Researcher: This site asks a binder to cover exposed aromatic and aliphatic side chains while also accommodating charged neighbours and a glycine-rich loop that offers mostly backbone. The target is a lysozyme inhibitor LprI-like N-terminal domain-containing protein, and the starting design is a helical minibinder of 85 residues.

Target sequence: MLANCDANQMSLNFCAWRDRVVAEQKLQDVVEDKSAKFPSCKARLEKKIAGWKKRRDASCKKSAEVKYGGGSILPMEIAACQTAETDHMTKVVGSIRRCD

Starting binder: SPEQIGKMLVEGFGSYELATAFAYANSKIQFEAAFERGSFTPQEKQDILFYGEVAQIVADEGQLESAEEVRKLRAEVAVELAKHD

Computed backbone of the complex, before any changes:
């Protein structure tokens, strides 16, 4: 039932949220990999990710609210925005070769 | 029903925490947007209350610390919706 993303708005929201969970796990995996390879960078990288995450959430909320104004589509659009931003950050972290 | 939806979410996400976070977010996001706009449509009121109830049921069943945060949101929602009745 929930695997059918097109069934209704709740299913669409579930699928978008599930996609974000997957994207966040991928980012966490890359962060952990880089932290293991460069242990002295761990705290700095974690702080950078935490700050970025706050900015991601604020930006995605504002963008979705400007576009739609309200309603049950908002949680889906915010999650989709967050997924795209998270996929991008995964690539950014994956290209890190040193702590800066 | 909220109970049935709660069970579906827990099975779908594989965790009480994720299911609670999903329902909580669906209630809070719609509530905050409508609050900022200054008005609630009948459908928004229904969705906000429904997802809030689902979040509470799942958080309580999982004995999650977040049950308190859900309760606070639901109390805030009740106060604000009463102003618009």
């Amino acid at each position: 039932m929930l695997a059918n993303c097109d069934a209704n708005q709740m299913s669409l929201n579930f699928c978008a949220w599930r996609d974000r969970v997957v994207a966040e796990q991928k980012l966490q995996d890359v962060v952990e990999d880089k932290s293991a390879k460069f242990p002295s960078c761990k705290a700095r990288l974690e702080k950078k990710i935490a700050g970025w995450k706050k900015r991601r959430d604020a930006s995605c909320k504002k963008s979705a609210e400007v576009k739609y104004g309200g309603g049950s589509i908002l949680p889906m659009e915010i999650a989709a925005c967050q997924t795209a931003e998270t996929d991008h950050m995964t690539k950014v972290v994956g290209s890190i070769r040193r702590c800066d | 029903s909220p109970e049935q939806i709660g069970k579906m979410l827990v099975e779908g996400f594989g965790s009480y925490e994720l299911a609670t976070a999903f329902a909580y977010a669906n209630s809070k996001i719609q509530f905050e947007a409508a609050f900022e706009r200054g008005s609630f449509t009948p459908q928004e009121k229904q969705d906000i209350l429904f997802y809030g109830e689902v979040a509470q049921i799942v958080a309580d069943e999982g004995q999650l610390e977040s049950a308190e945060e859900v309760r606070k949101l639901r109390a805030e929602v009740a106060v604000e919706l009463a102003k618009h009745d």

What do the comparisons rest on?

Modeller: Every structure and every effect described here is a computed prediction, with nothing measured. Each trial makes one mutation in the incumbent, the best binder design so far.

Researcher: Does I5F, in the binder's first helix, improve binding to the target?

Modeller: No, it is predicted to make binding worse. Binder I5 rests against target M10, and with phenylalanine there the complex has no reliable placement. The rigid ring may be too bulky for the space that isoleucine fills. The starting design remains the incumbent.

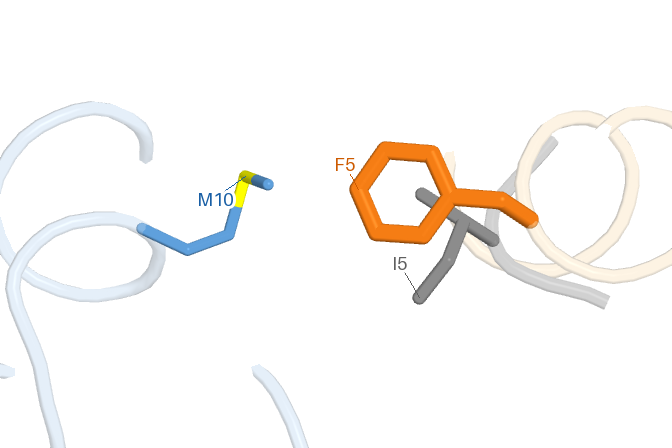
I5F beside target M10, with the old side chain in gray, the new one in orange and target residues in blue. The close-ups each come from a single predicted structure, whose polar contacts are dashed; the text follows the consensus of the predictions, so the two can differ.

Researcher: Estimate whether F13Y improves, impairs or maintains binding.

Modeller: It likely impairs binding severely. Binder F13, also in the first helix, lies against target F14, W17 and R18, whereas the variant's position is uncertain. Tyrosine adds only a hydroxyl, so I infer that this patch accommodates a polar ring tip poorly.

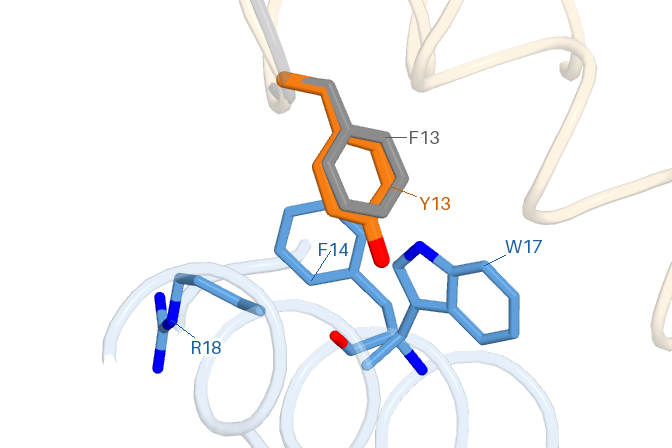
F13Y laid onto the earlier design's pose, with target F14, W17 and R18.

Researcher: Is the design a worse binder after M8E than the incumbent is?

Modeller: No, it is predicted to bind better. In the first helix, binder M8 touches target M1 and L2, and glutamate keeps only the L2 contact. Elsewhere, binder L9 now meets target L2, and binder F50 meets target M10. A side chain that is comfortable in water may let the nonpolar groups nearby settle more closely. M8E is carried forward.

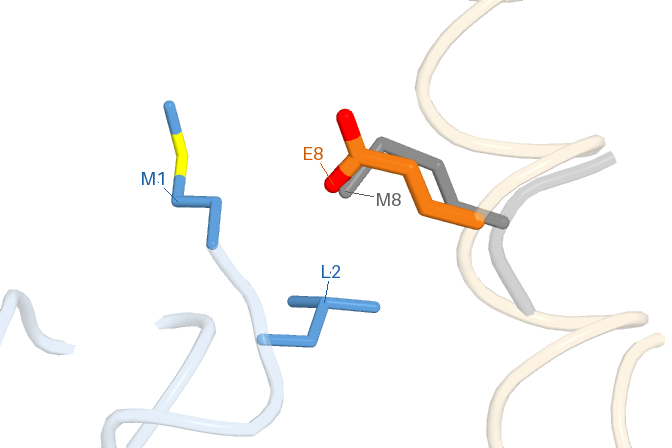
M8E with target M1 and L2.

Researcher: What is the expected binding outcome of A33K, in the second helix?

Modeller: Probably much diminished binding. Binder A33 only grazes target E65, G69, G70 and L74, and no dependable arrangement emerges with lysine. Pairing with target E65 looks attractive on paper, but there may be too little room beside the loop for a long, charged side chain.

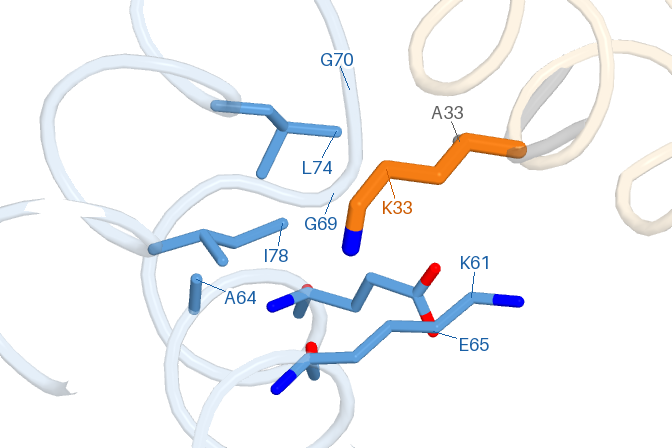
A33K laid onto the earlier design's pose, with target K61, A64, E65, G69, G70, L74 and I78.

Researcher: In basic terms, what does F22D do to affinity for the target?

Modeller: It sharply reduces predicted affinity. From the second helix, binder F22 contacts target N13, F14 and W17. The aspartate variant cannot be placed with confidence. It plausibly pays twice, by losing a broad nonpolar surface and by bringing a charge against the target's rings.

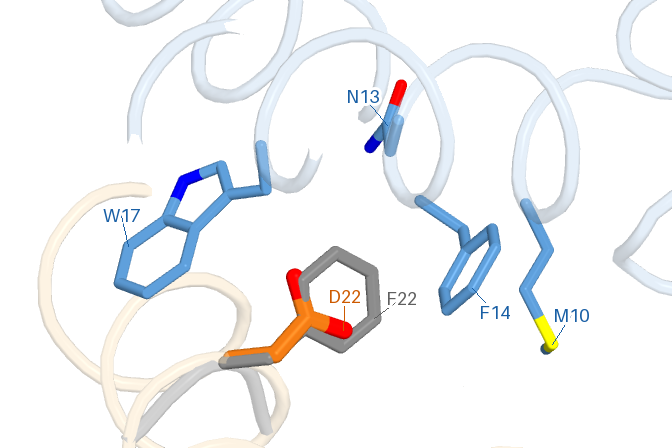
F22D laid onto the earlier design's pose, with target M10, N13, F14 and W17.

Researcher: Does L9Y, in the first helix, strengthen or weaken the complex?

Modeller: It weakens the modelled complex. Binder L9 touches target L2, while tyrosine reaches target F14 instead. Binder F22 and N26 gain contact with target M10, but binder I5, E8 and Q30 lose their packing against target M10, L2 and P75, respectively. The larger ring seems to shift the interface, at a net cost.

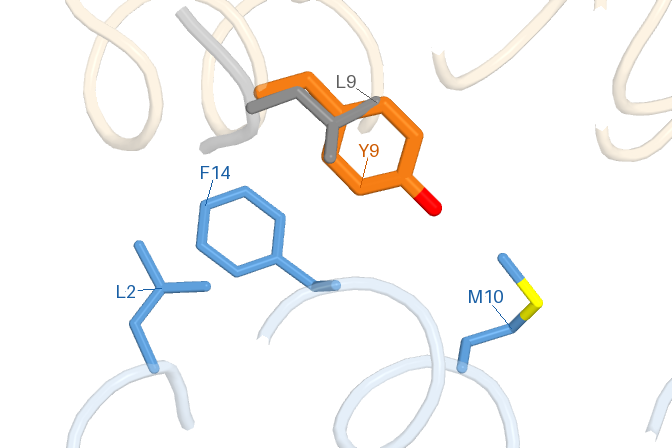
L9Y with target L2, M10 and F14.

Researcher: Does F22Y improve binding to the target?

Modeller: No, predicted binding is far worse. Tyrosine retains the ring that binder F22 sets against target N13, F14 and W17, yet the variant has no trustworthy pose. Together with the aspartate result, this suggests that the position needs a nonpolar side chain and that aromaticity alone is not enough.

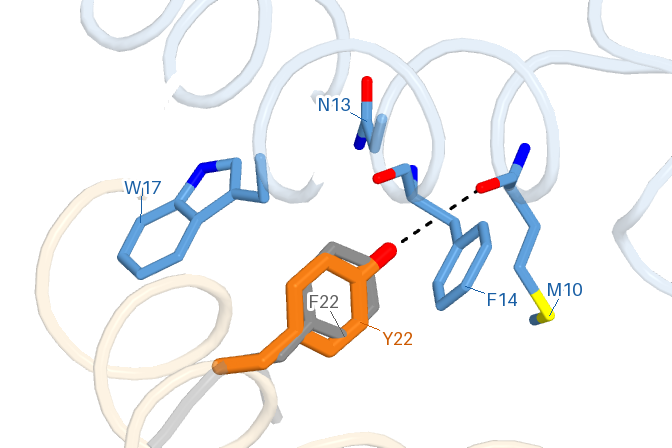
F22Y with target M10, N13, F14 and W17.

Researcher: Would you expect L9E to improve, impair or maintain binding?

Modeller: I expect it to impair binding greatly. The mutation removes the binder leucine that covers target L2, and how the partners then meet is unresolved. With tyrosine also unfavorable, a moderately sized aliphatic side chain appears to suit this position.

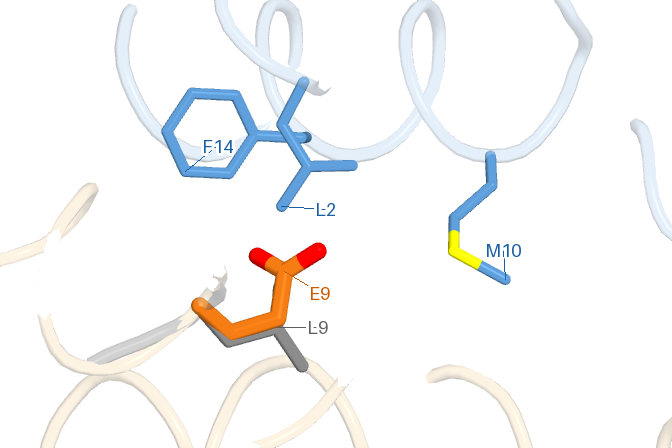
L9E laid onto the earlier design's pose, with target L2, M10 and F14.

Researcher: Does the design bind worse than the incumbent after G12N, in the first helix?

Modeller: Yes, it is computed to bind worse. Binder G12 only brushes target F14. Asparagine makes fuller contact with that ring, but binder F13 loses target R18. Filling the gap may displace a useful neighbour.

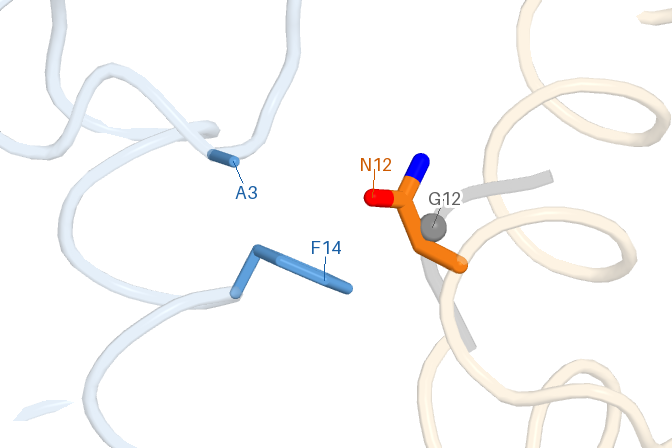
G12N with target A3 and F14.

Researcher: What binding outcome is expected for E44Q, in the third helix?

Modeller: Probably a large loss of binding. Binder E44 hydrogen-bonds to the backbone of target G71, and the glutamine variant has no well-defined docking. Glutamine is similar in size and can also hydrogen-bond, so the charge may be what matters, perhaps because a carboxylate is the stronger acceptor.

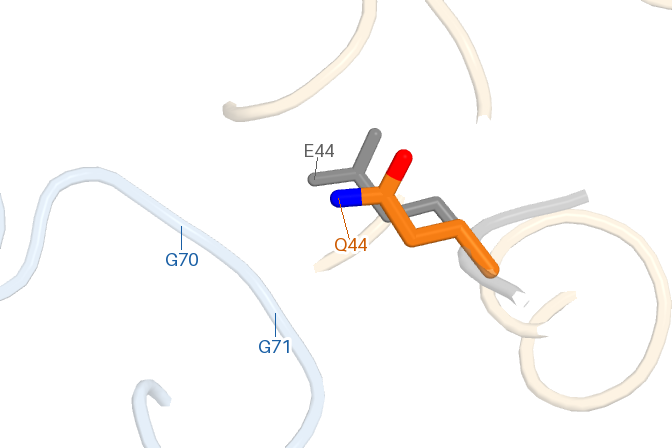
E44Q with target G70 and G71.

Researcher: What does E65P, in the binder's fourth helix, do to affinity?

Modeller: It greatly reduces expected affinity. Binder E65 has no consistent contact with the target, and the variant's placement is unreliable, so contacts do not explain this result. Proline lacks a backbone amide hydrogen and may disrupt the helix.

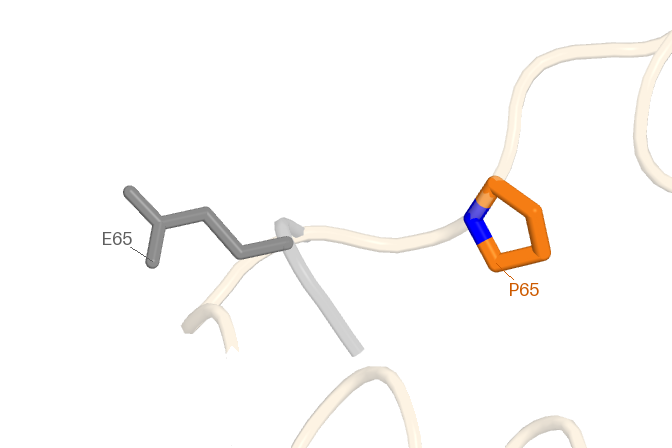
Binder E65P laid onto the earlier design's pose, with no target residue near enough to draw.

Researcher: Does N26M, in the second helix, strengthen or weaken the complex?

Modeller: It is predicted to weaken it. Binder N26 hydrogen-bonds to target N13 and leans on target P75. Methionine touches both but gives up the hydrogen bond. Binder E8 and L9 also lose target L2, and binder F50 loses target M10, which suggests that the directional bond helps align the wider interface.

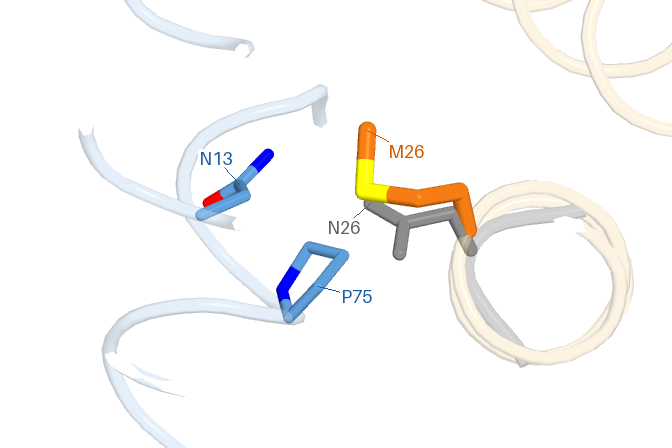
N26M with target N13 and P75.

Researcher: Does A21V, in the same helix, improve binding?

Modeller: No, modelled binding gets worse. Both alanine and valine sit against target W17, so the contacts offer no clear reason. Valine's branching near the backbone could crowd the ring or make the helix less stable.

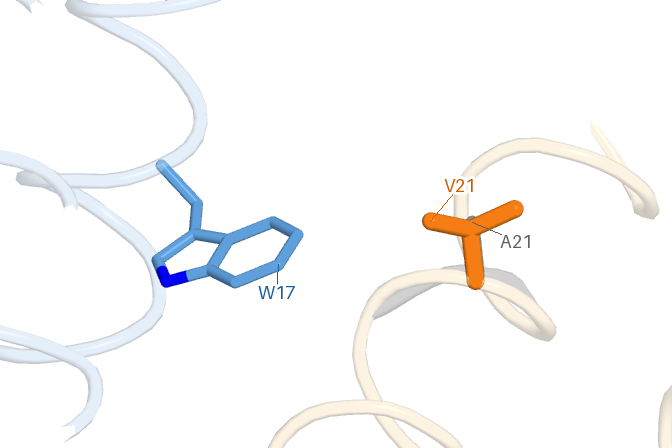
A21V with target W17.

Researcher: Estimate whether A21E improves, impairs or maintains binding.

Modeller: It likely improves binding. Glutamate only skims target W17, where alanine makes a firmer contact, so extra packing does not account for the gain. One possibility is that this position prefers a water-friendly side chain that suits a helix better than valine does. A21E joins M8E in the incumbent.

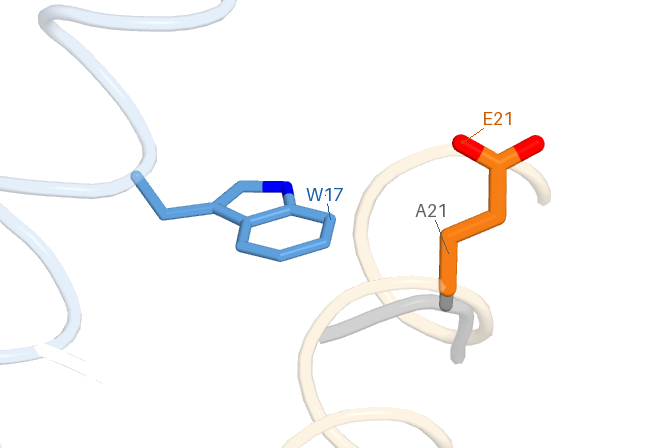
A21E with target W17.

Researcher: Is the design a worse binder than the incumbent after Y51G, in the third helix?

Modeller: Yes, it is predicted to bind far worse. Binder Y51 covers target M10, whereas glycine makes no lasting contact. Binder Q30 also loses its hydrogen bond to the backbone of target S72. Lost packing and a more flexible helix could both contribute.

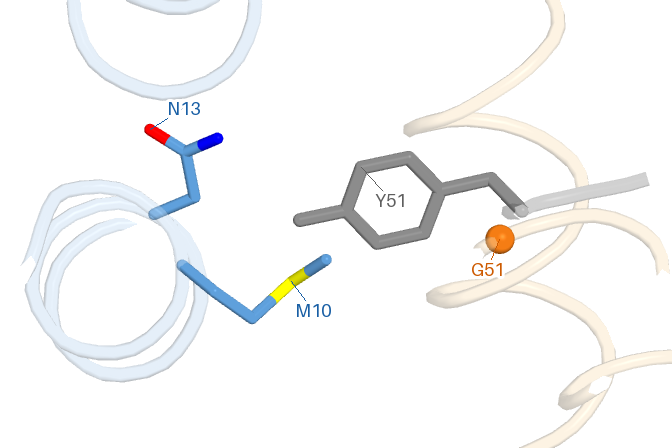
Y51G with target M10 and N13.

Researcher: What is the expected binding outcome of Q30I, in the second helix?

Modeller: Probably improved binding. Isoleucine keeps glutamine's packing against target G71, S72 and P75 but drops the hydrogen bond to the S72 backbone. Binder D47 now hydrogen-bonds to target S72, binder E44 gains packing against target G71, and binder L9 reaches target F14. A compact nonpolar side chain may seat the loop better while another residue supplies the polar partner. Q30I is kept.

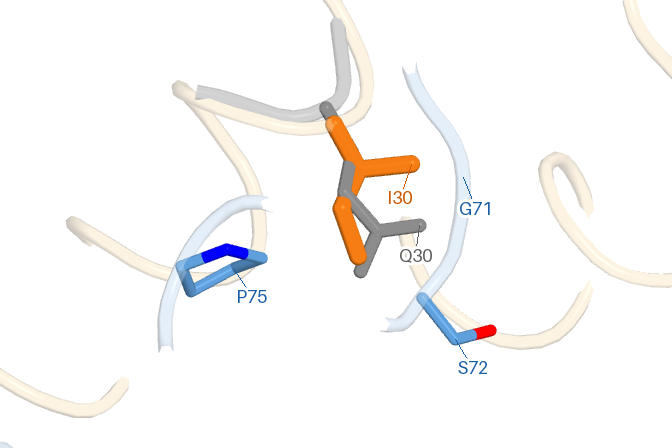
Q30I with target G71, S72 and P75.

Researcher: Which design is best overall?

Modeller: The one carrying M8E, A21E and Q30I. It is predicted to bind far better than the start, and its interface is modelled with confidence.

Final binder: SPEQIGKELVEGFGSYELATEFAYANSKIIFEAAFERGSFTPQEKQDILFYGEVAQIVADEGQLESAEEVRKLRAEVAVELAKHD

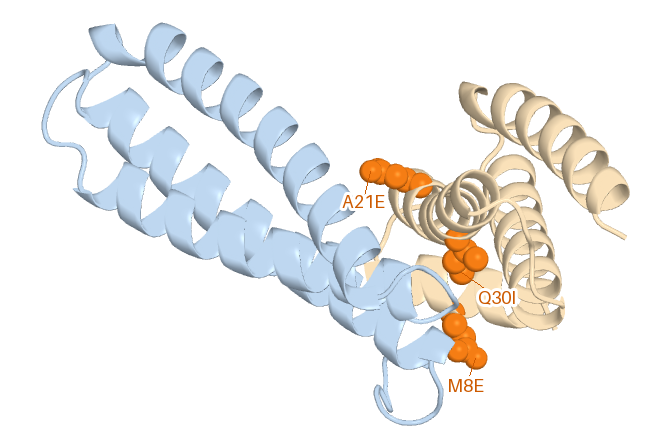
The whole final complex, with the target in pale blue, the binder in pale orange and the side chains that differ from the start as orange spheres.

Researcher: What does this target want from a binder?

Modeller: The predictions favor nonpolar cover for the target's exposed hydrophobic side chains. Binder F13 and F22 lie on target F14 and W17, supported by binder L9 and A25, while binder I5, F50 and Y51 gather around target M10. Binder I29 covers target L74, P75 and I78, and binder I30 fits against target G71, S72 and P75.

They also favor well-placed polar groups: binder N26 bonding to target N13, binder E44 to the backbone of target G71, and binder D47 to target S72. Binder E32 forms a salt bridge with target K61, and binder E36 sits near the like charge of target E65, though no trial tests binder positions 32, 36 or 47. Glutamate is favored at binder positions 8 and 21, even though it makes less direct contact than the residues it replaces.

On the binder, the predictions argue against hydroxyls on the rings at 13 and 22, negative charge at 9 or 22, and the larger side chains tried at 5, 9, 12 and 33. They also disfavor valine at 21, proline at 65, and removing the hydrogen bond at 26, the charge at 44 or the side chain at 51.